# Mutating a nanobody against a Nocardioides response regulator

The target is a response regulator from Nocardioides: MVNTLVVDDDVDVLEFVAALLGRAGHEVTTSVNGLEAFDLLLAEDFDLCVLDHELPGLTGLEIAGAFRESGKTTRFVLVSGLTRLKLEGAEPIHEFVRKPFDPDQFLKIVKELLAT

The starting nanobody, numbered sequentially along its chain: QVQLQESGGGLVQAGGSLRLSCAASGNISDVDFMGWYRQAPGKEREFVAGIVRGEYIIYADSVKGRFTISRDNAKNTVYLQMNSLKPEDTAVYYCAVVKRGERRRRRAYFYWGQGTQVTVSS

Folding the sequences together gives this model.
Amino acid sequence: MVNTLVVDDDVDVLEFVAALLGRAGHEVTTSVNGLEAFDLLLAEDFDLCVLDHELPGLTGLEIAGAFRESGKTTRFVLVSGLTRLKLEGAEPIHEFVRKPFDPDQFLKIVKELLAT
Amino acid sequence: QVQLQESGGGLVQAGGSLRLSCAASGNISDVDFMGWYRQAPGKEREFVAGIVRGEYIIYADSVKGRFTISRDNAKNTVYLQMNSLKPEDTAVYYCAVVKRGERRRRRAYFYWGQGTQVTVSS
């Protein structure tokens, strides 16, 4: 059972990713903003967190930085629609996936990440 | 099993400054997070600033550049220096500590202080 947090302020993207991972056997929790996501990561253990780049409240990179450096084993995947995004301080992010993405390719990336 | 004592709130004019303190006592080993939340009337409690695992400092976007969190490990105390205060910063400010159990599956517990009122007048 893979416990997964999916965070995106776009509800259509959120529901799509949650359904995709749910079909792949993940137990998915969803959030639409960075403040709620931060509280969830404090309160619960997740194996995977899939983050939008820009979120209301806290950015995806800030959330990943806070938790990856704290000794948690959560894997962080950043998903972004920006074609020219420069990710200063991206060390907390294990994988970067550009929107739009191929669902099969996304699932392969996630499966390989969780195997390491 | 953790007790939190806040101080430093008050009334201040917009543009002014306040410094909040939170002293922690009791069983304070294995702290995952210590920091500050706030709750304005009619709104949900929201994250302000904190220290994760005693090392990583994080700020909510709305307070970056204006608020600074720091700590004194000898006193088990965190401080929140609040500069360039705005009327929208008006809230009850709560100190929070999050402890994790020894096993990763155990749910984290939030410990809250009593709150200290910060009021920023225009």

Nothing here is measured: all structures and effects on binding are computed predictions.

Step 1. The variant with phenylalanine in place of Tyr56 and tyrosine in place of Arg107 roughly maintains its predicted affinity. In CDR2, Phe56 lies against target Gly65 and Ala66 just as tyrosine does, suggesting that the hydroxyl adds little. In CDR3, position 107 trades a faint contact with target Ala43 for packing against Glu44. The starting design remains the incumbent, the best so far.

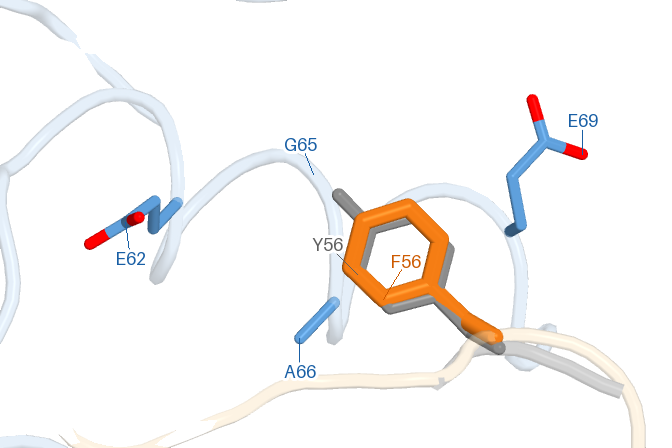
Phenylalanine (orange) in place of binder Tyr56 (gray), with target Glu62, Gly65, Ala66 and Glu69 (blue). Here and below, any dashes link polar atoms that lie close in one sampled model; the text counts only contacts that most of the models share.

Step 2. With lysine in place of Arg53 in CDR2, the binder's predicted affinity rises. Lysine still rests against target Ser70 but loses arginine's hydrogen bond to that residue's backbone. Binder Val52 now reaches target Phe67, and this nonpolar contact may outweigh the loss. Lys53 carries forward.

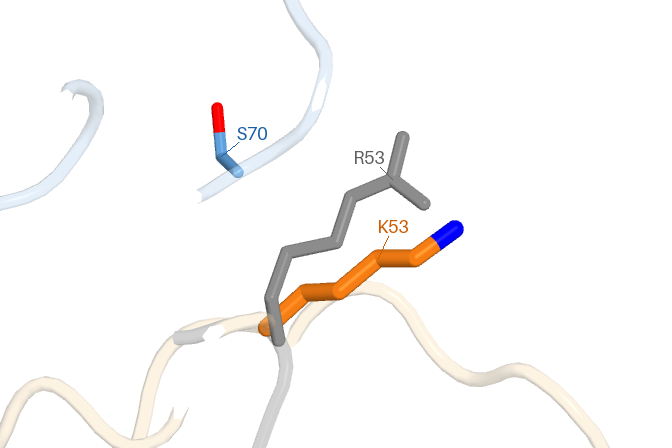
Lysine in place of Arg53, with target Ser70.

Step 3. If the binder takes proline in place of Ile58, the complex is expected to form far less readily. This CDR2 isoleucine sits against target Phe38, Leu58 and Glu62, whereas the variant cannot be placed reliably. Proline may distort the backbone and leave that largely hydrophobic patch uncovered. Ile58 stays.

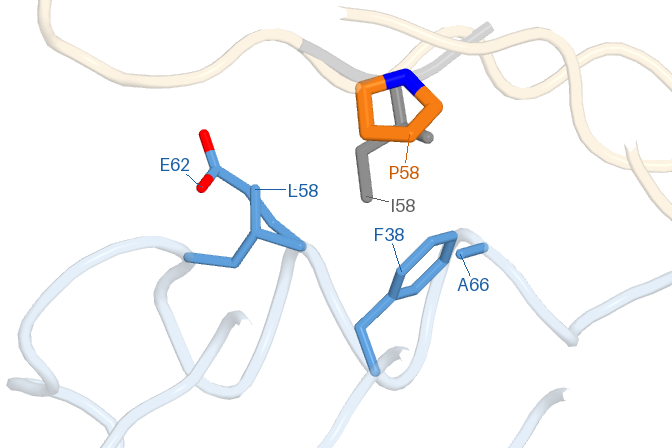
Proline in place of Ile58, with target Phe38, Leu58, Glu62 and Ala66.

Step 4. The variant with tyrosine in place of both Phe33 and Arg100 has sharply decreased predicted affinity, and its placement is uncertain. In the incumbent, CDR1's Phe33 meets target Phe38 and Leu42, and CDR3's Arg100 forms a salt bridge with target Asp45. A buried hydroxyl or the lost charge could be responsible. Neither mutation is kept.

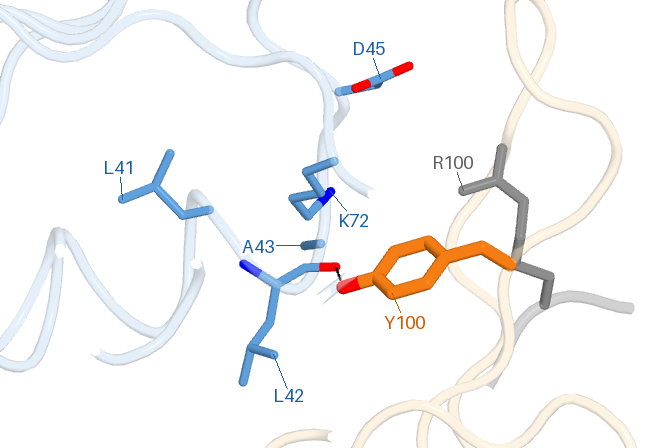
Tyrosine in place of Arg100, with target Leu41, Leu42, Ala43, Asp45 and Lys72.

Step 5. With alanine in place of Val98 and tyrosine in place of Ala108, modelled affinity falls steeply. In the incumbent's CDR3, Val98 contacts target Leu42, and Ala108 shares a backbone hydrogen bond with target Ala43. The variant yields no trustworthy complex, perhaps because alanine leaves a gap or tyrosine crowds the backbone pairing. Both are discarded.

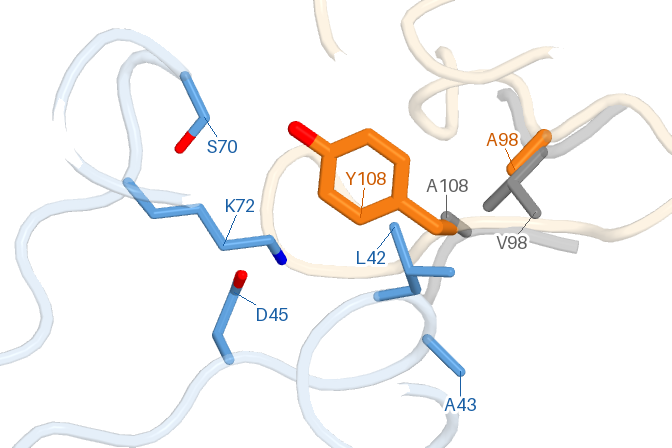
Tyrosine in place of Ala108 and alanine in place of Val98, overlaid on the earlier pose, with target Leu42, Ala43, Asp45, Ser70 and Lys72.

Step 6. If the binder takes valine in place of Phe33 and serine in place of Tyr59, the complex is predicted to form much less readily, with no dependable geometry. Valine may be too short to cover target Phe38 and Leu42. CDR2's Tyr59 only grazes target Leu58, although its loss could also matter. The incumbent stands.

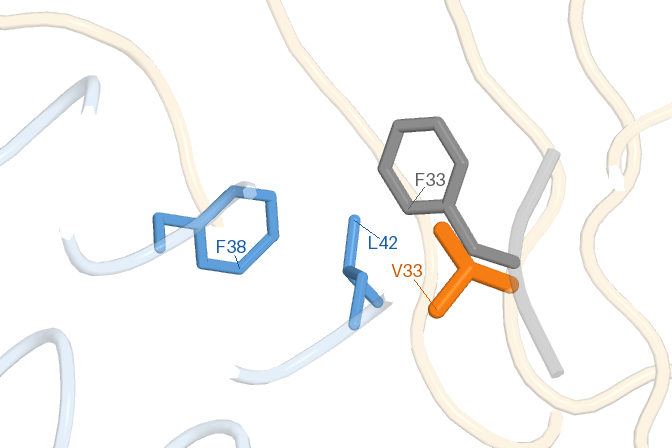
Valine in place of Phe33, with target Phe38 and Leu42.

Step 7. The variant with serine in place of Arg100 has decreased predicted affinity. Serine makes no lasting contact, so the salt bridge to target Asp45 disappears. Binder Phe47 and Val98 also lose target Leu58 and Leu42, respectively. Arginine's pairing seems worth any repulsion from nearby target Lys72, and Arg100 stays.

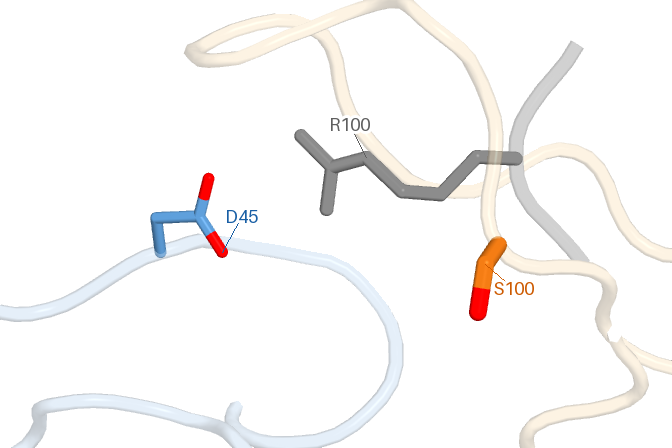
Serine in place of Arg100, with target Asp45.

Step 8. With serine in place of Tyr56 and valine in place of Ile58, computed affinity rises. Where tyrosine simply leans on target Gly65 and Ala66, serine hydrogen-bonds to their backbone. Valine keeps target Phe38 and Leu58 and exchanges Glu62 for Ala66, a more natural partner for a nonpolar side chain. Either could help, and both carry forward.

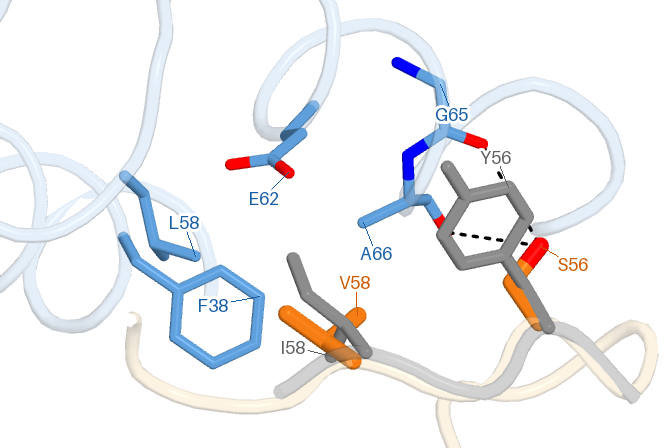
Valine in place of Ile58 and serine in place of Tyr56, with target Phe38, Leu58, Glu62, Gly65 and Ala66.

Step 9. If the binder takes proline in place of Lys53, the complex is expected to form far less readily. Lysine only brushes target Glu69 and Ser70, yet the variant finds no convincing position. Lost contacts hardly explain this; proline may instead bend CDR2 out of shape. Lys53 stays.

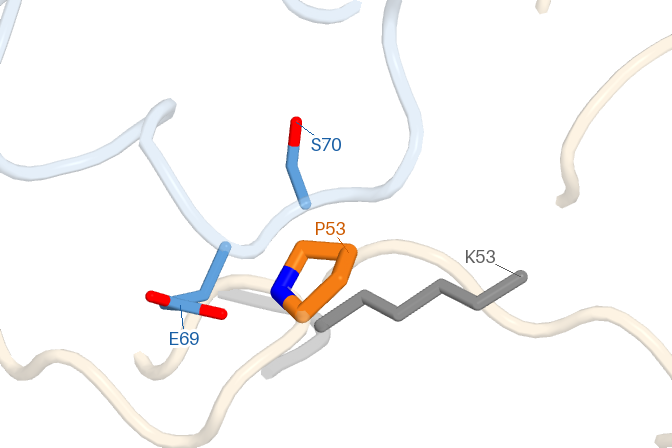
Proline in place of Lys53, with target Glu69 and Ser70.

Step 10. The variant with lysine in place of Gly54 and asparagine in place of Arg100 has greatly decreased predicted affinity and an unresolved binding mode. CDR2's Gly54 scarcely reaches target Glu69 but may permit a tight turn, while neutral asparagine cannot reproduce the salt bridge to target Asp45. Both are dropped.

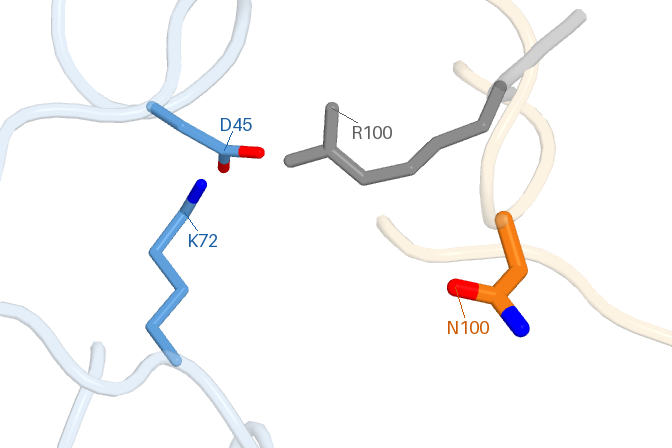
Asparagine in place of Arg100, overlaid on the earlier pose, with target Asp45 and Lys72.

Step 11. With arginine in place of Lys53 and serine in place of Gly101, predicted affinity falls. Arg53 settles against target Ser70, and CDR3 position 101 has no stable contact before or after. Binder Arg106 gains interactions with target Asp45 and Asp47, so the contacts do not explain the decline, though it agrees with step 2's preference for lysine. The incumbent stands.

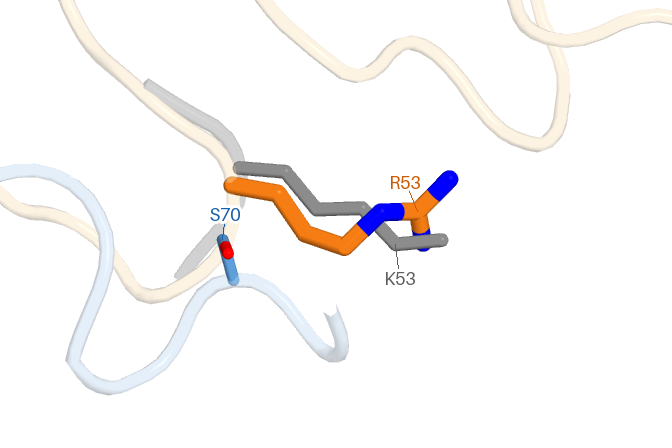
Arginine in place of Lys53, with target Ser70.

Step 12. If the binder takes asparagine in place of Asp32 and glycine in place of Ala108, the complex is predicted to form much less readily. CDR1 position 32 gains only a glancing contact with target Leu42. Gly108 keeps the backbone hydrogen bond to target Ala43 but loses alanine's packing there. Binder Asp61 loses its backbone bond to target Gly57, and binder Val98 leaves target Leu42. Glycine may loosen CDR3, but its effect is not isolated. Neither is kept.

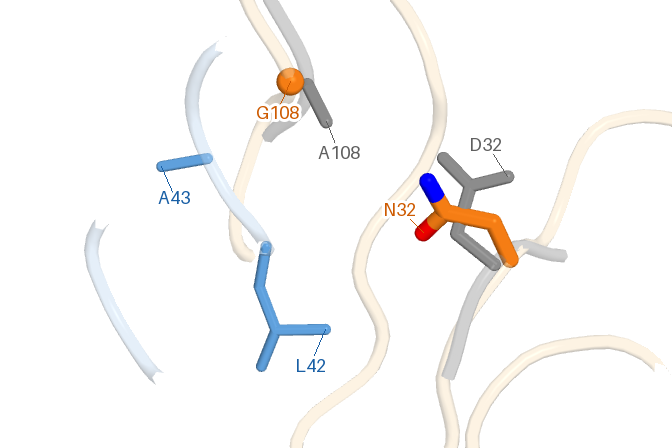
Glycine in place of Ala108 and asparagine in place of Asp32, with target Leu42 and Ala43.

Step 13. The variant with glycine in place of Val52 and lysine in place of Arg105 has sharply decreased modelled affinity and cannot be positioned with confidence. CDR2's Val52 nestles among target Phe38, Ala66 and Phe67, while CDR3's Arg105 has no persistent partner. Emptying that hydrophobic site is a plausible but unproven cause. Both are discarded.

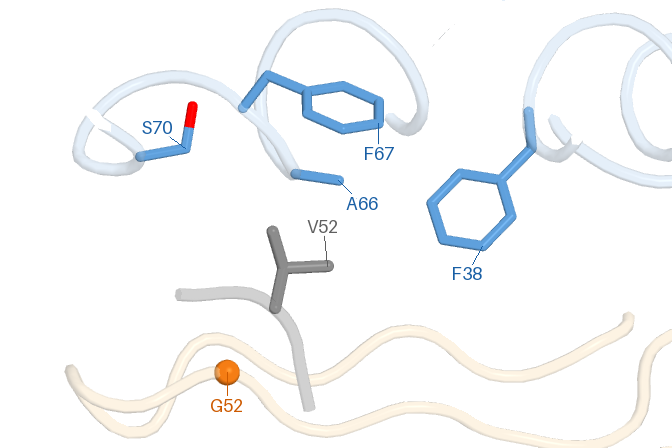
Glycine in place of Val52, overlaid on the earlier pose, with target Phe38, Ala66, Phe67 and Ser70.

Step 14. With aspartate in place of Glu55 and isoleucine in place of Tyr59, predicted affinity rises. Their own contacts offer no reason: in CDR2, position 55 still lacks a steady partner and position 59 still skims target Leu58. Binder Arg106 gains a hydrogen bond to target Asp45's backbone and a salt bridge with target Asp47. These may contribute, although they also appear in step 11. Both mutations carry forward.

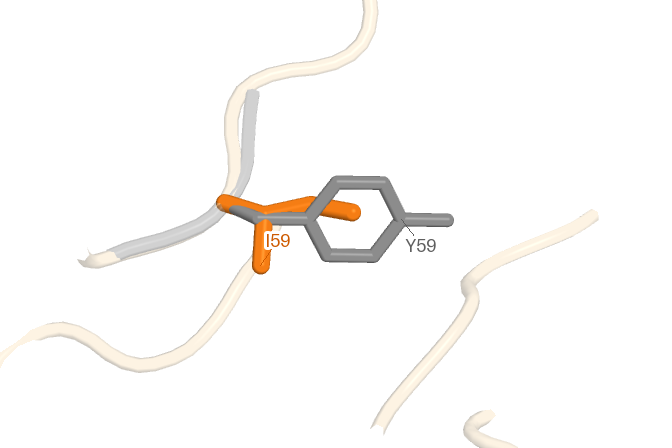
Isoleucine in place of Tyr59, with no target residue near enough to draw.

Step 15. If the binder takes phenylalanine in place of Val52 and asparagine in place of Arg106, the complex is expected to form far less readily, and no credible arrangement emerges. The ring may overfill valine's space beside target Phe38, Ala66 and Phe67, while asparagine lacks the charge to pair with target Asp47. The incumbent stands.

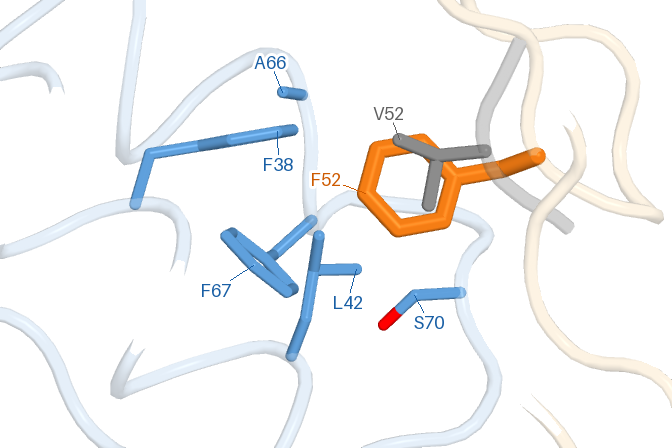
Phenylalanine in place of Val52, with target Phe38, Leu42, Ala66, Phe67 and Ser70.

Step 16. The variant with lysine in place of Arg107 and tyrosine in place of Phe110 roughly maintains its computed affinity. Position 107 loses its salt bridge to target Glu44, and CDR3's Tyr110 only skirts target Asp39, Leu42 and Ala43, where phenylalanine presses on the latter two. Binder Val98 loses target Leu42, and binder Arg106 its bridge to target Asp47. The contacts do not explain this tolerance. Neither mutation is adopted.

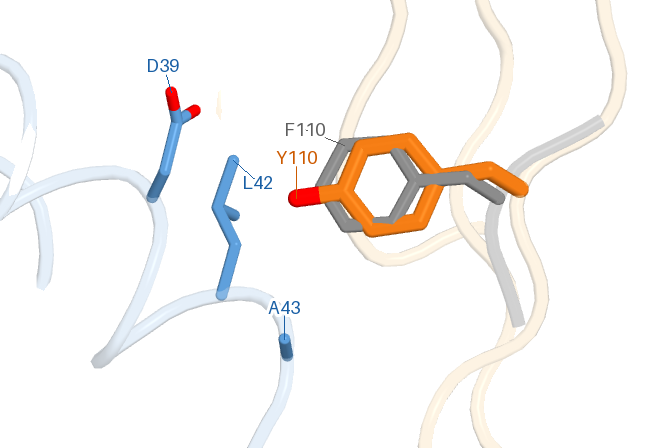
Tyrosine in place of Phe110, with target Asp39, Leu42 and Ala43.

Step 17. With tyrosine in place of Val98 and serine in place of Phe110, predicted affinity stays about where it was. Ser110 gives up target Leu42 and Ala43, but Tyr98 covers both, where valine reaches only Leu42. One ring apparently stands in for the other. Binder Arg107 also gains packing against target Glu44. The incumbent is unchanged.

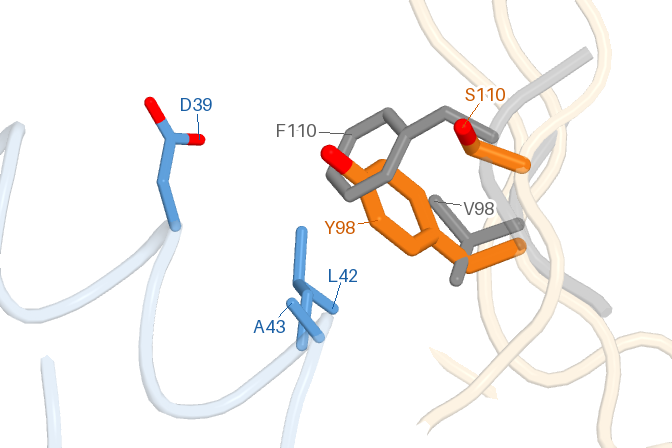
Tyrosine in place of Val98 and serine in place of Phe110, with target Asp39, Leu42 and Ala43.

Step 18. If the binder takes glycine in place of Val52 and tryptophan in place of Ser56, the complex is predicted to form less readily. Glycine abandons valine's contacts. Tryptophan may partly compensate by spreading over target Leu42, Ala66, Phe67, Glu69 and Ser70, keeping the hydrogen bond to Ala66 but not Gly65. Although binder Arg45 gains a salt bridge to target Asp39, binder Phe33 and Val58 both lose target Phe38. Both mutations are dropped.

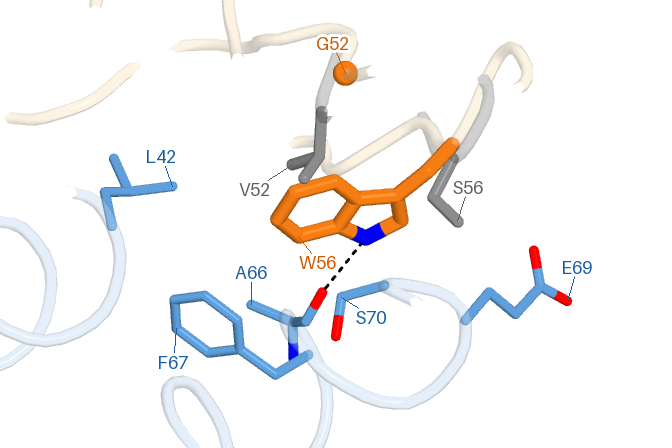
Tryptophan in place of Ser56 and glycine in place of Val52, the old binder overlaid on the new pose, with target Leu42, Ala66, Phe67, Glu69 and Ser70.

Step 19. The variant with tyrosine in place of Ser56 has decreased predicted affinity. The ring lies against target Gly65 and Ala66 without serine's hydrogen bonds, and binder Val58 loses target Ala66. This reversal isolates one mutation from step 8 and shows that serine contributes, probably through those bonds. Ser56 stays.

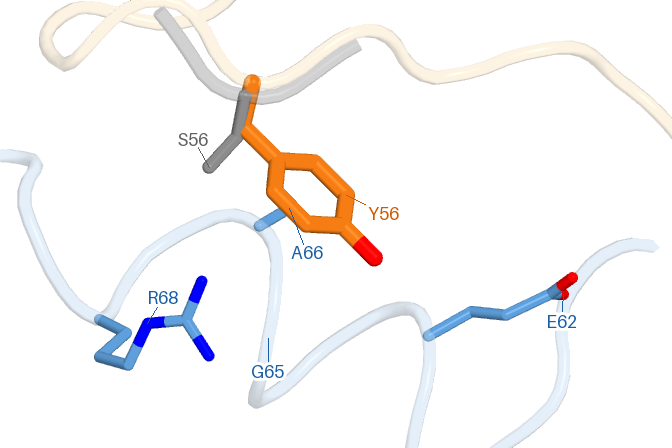
Tyrosine in place of Ser56, with target Glu62, Gly65, Ala66 and Arg68.

The best design, from step 14, carries Lys53, Asp55, Ser56, Val58 and Ile59 and is predicted to bind far better than the start, with a confidently modelled interface.

Its sequence: QVQLQESGGGLVQAGGSLRLSCAASGNISDVDFMGWYRQAPGKEREFVAGIVKGDSIVIADSVKGRFTISRDNAKNTVYLQMNSLKPEDTAVYYCAVVKRGERRRRRAYFYWGQGTQVTVSS

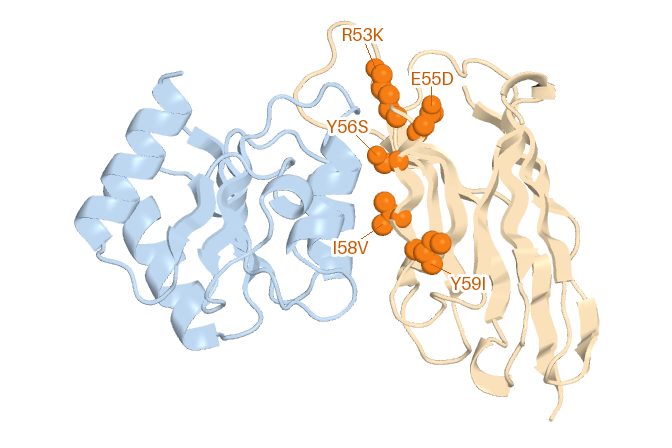
The whole final complex, with the target pale blue, the binder pale orange and side chains that differ from the start as orange spheres.

The predictions favor fitted hydrophobic cover for target Phe38, Leu42, Ala43, Leu58, Ala66 and Phe67. The binder supplies it through Phe33, compact valines at 52 and 58, and a ring at either 110 or 98. They also favor a small hydrogen-bonding serine at binder position 56, lysine over arginine at 53, and alanine at 108, where the backbones meet. Binder Arg100 suits target Asp45, while the salt bridges of binder Arg106 and Arg107 appear more dispensable. Framework Tyr37, Phe47, Asp61 and Lys64 also contact the target, but their replacements are untested.

The predictions disfavor proline at binder positions 53 and 58 and loss of the positive charge at 100. Less certainly, since the evidence comes from paired mutations, they warn against replacing binder Phe33 or changing side-chain size at 52 or 108.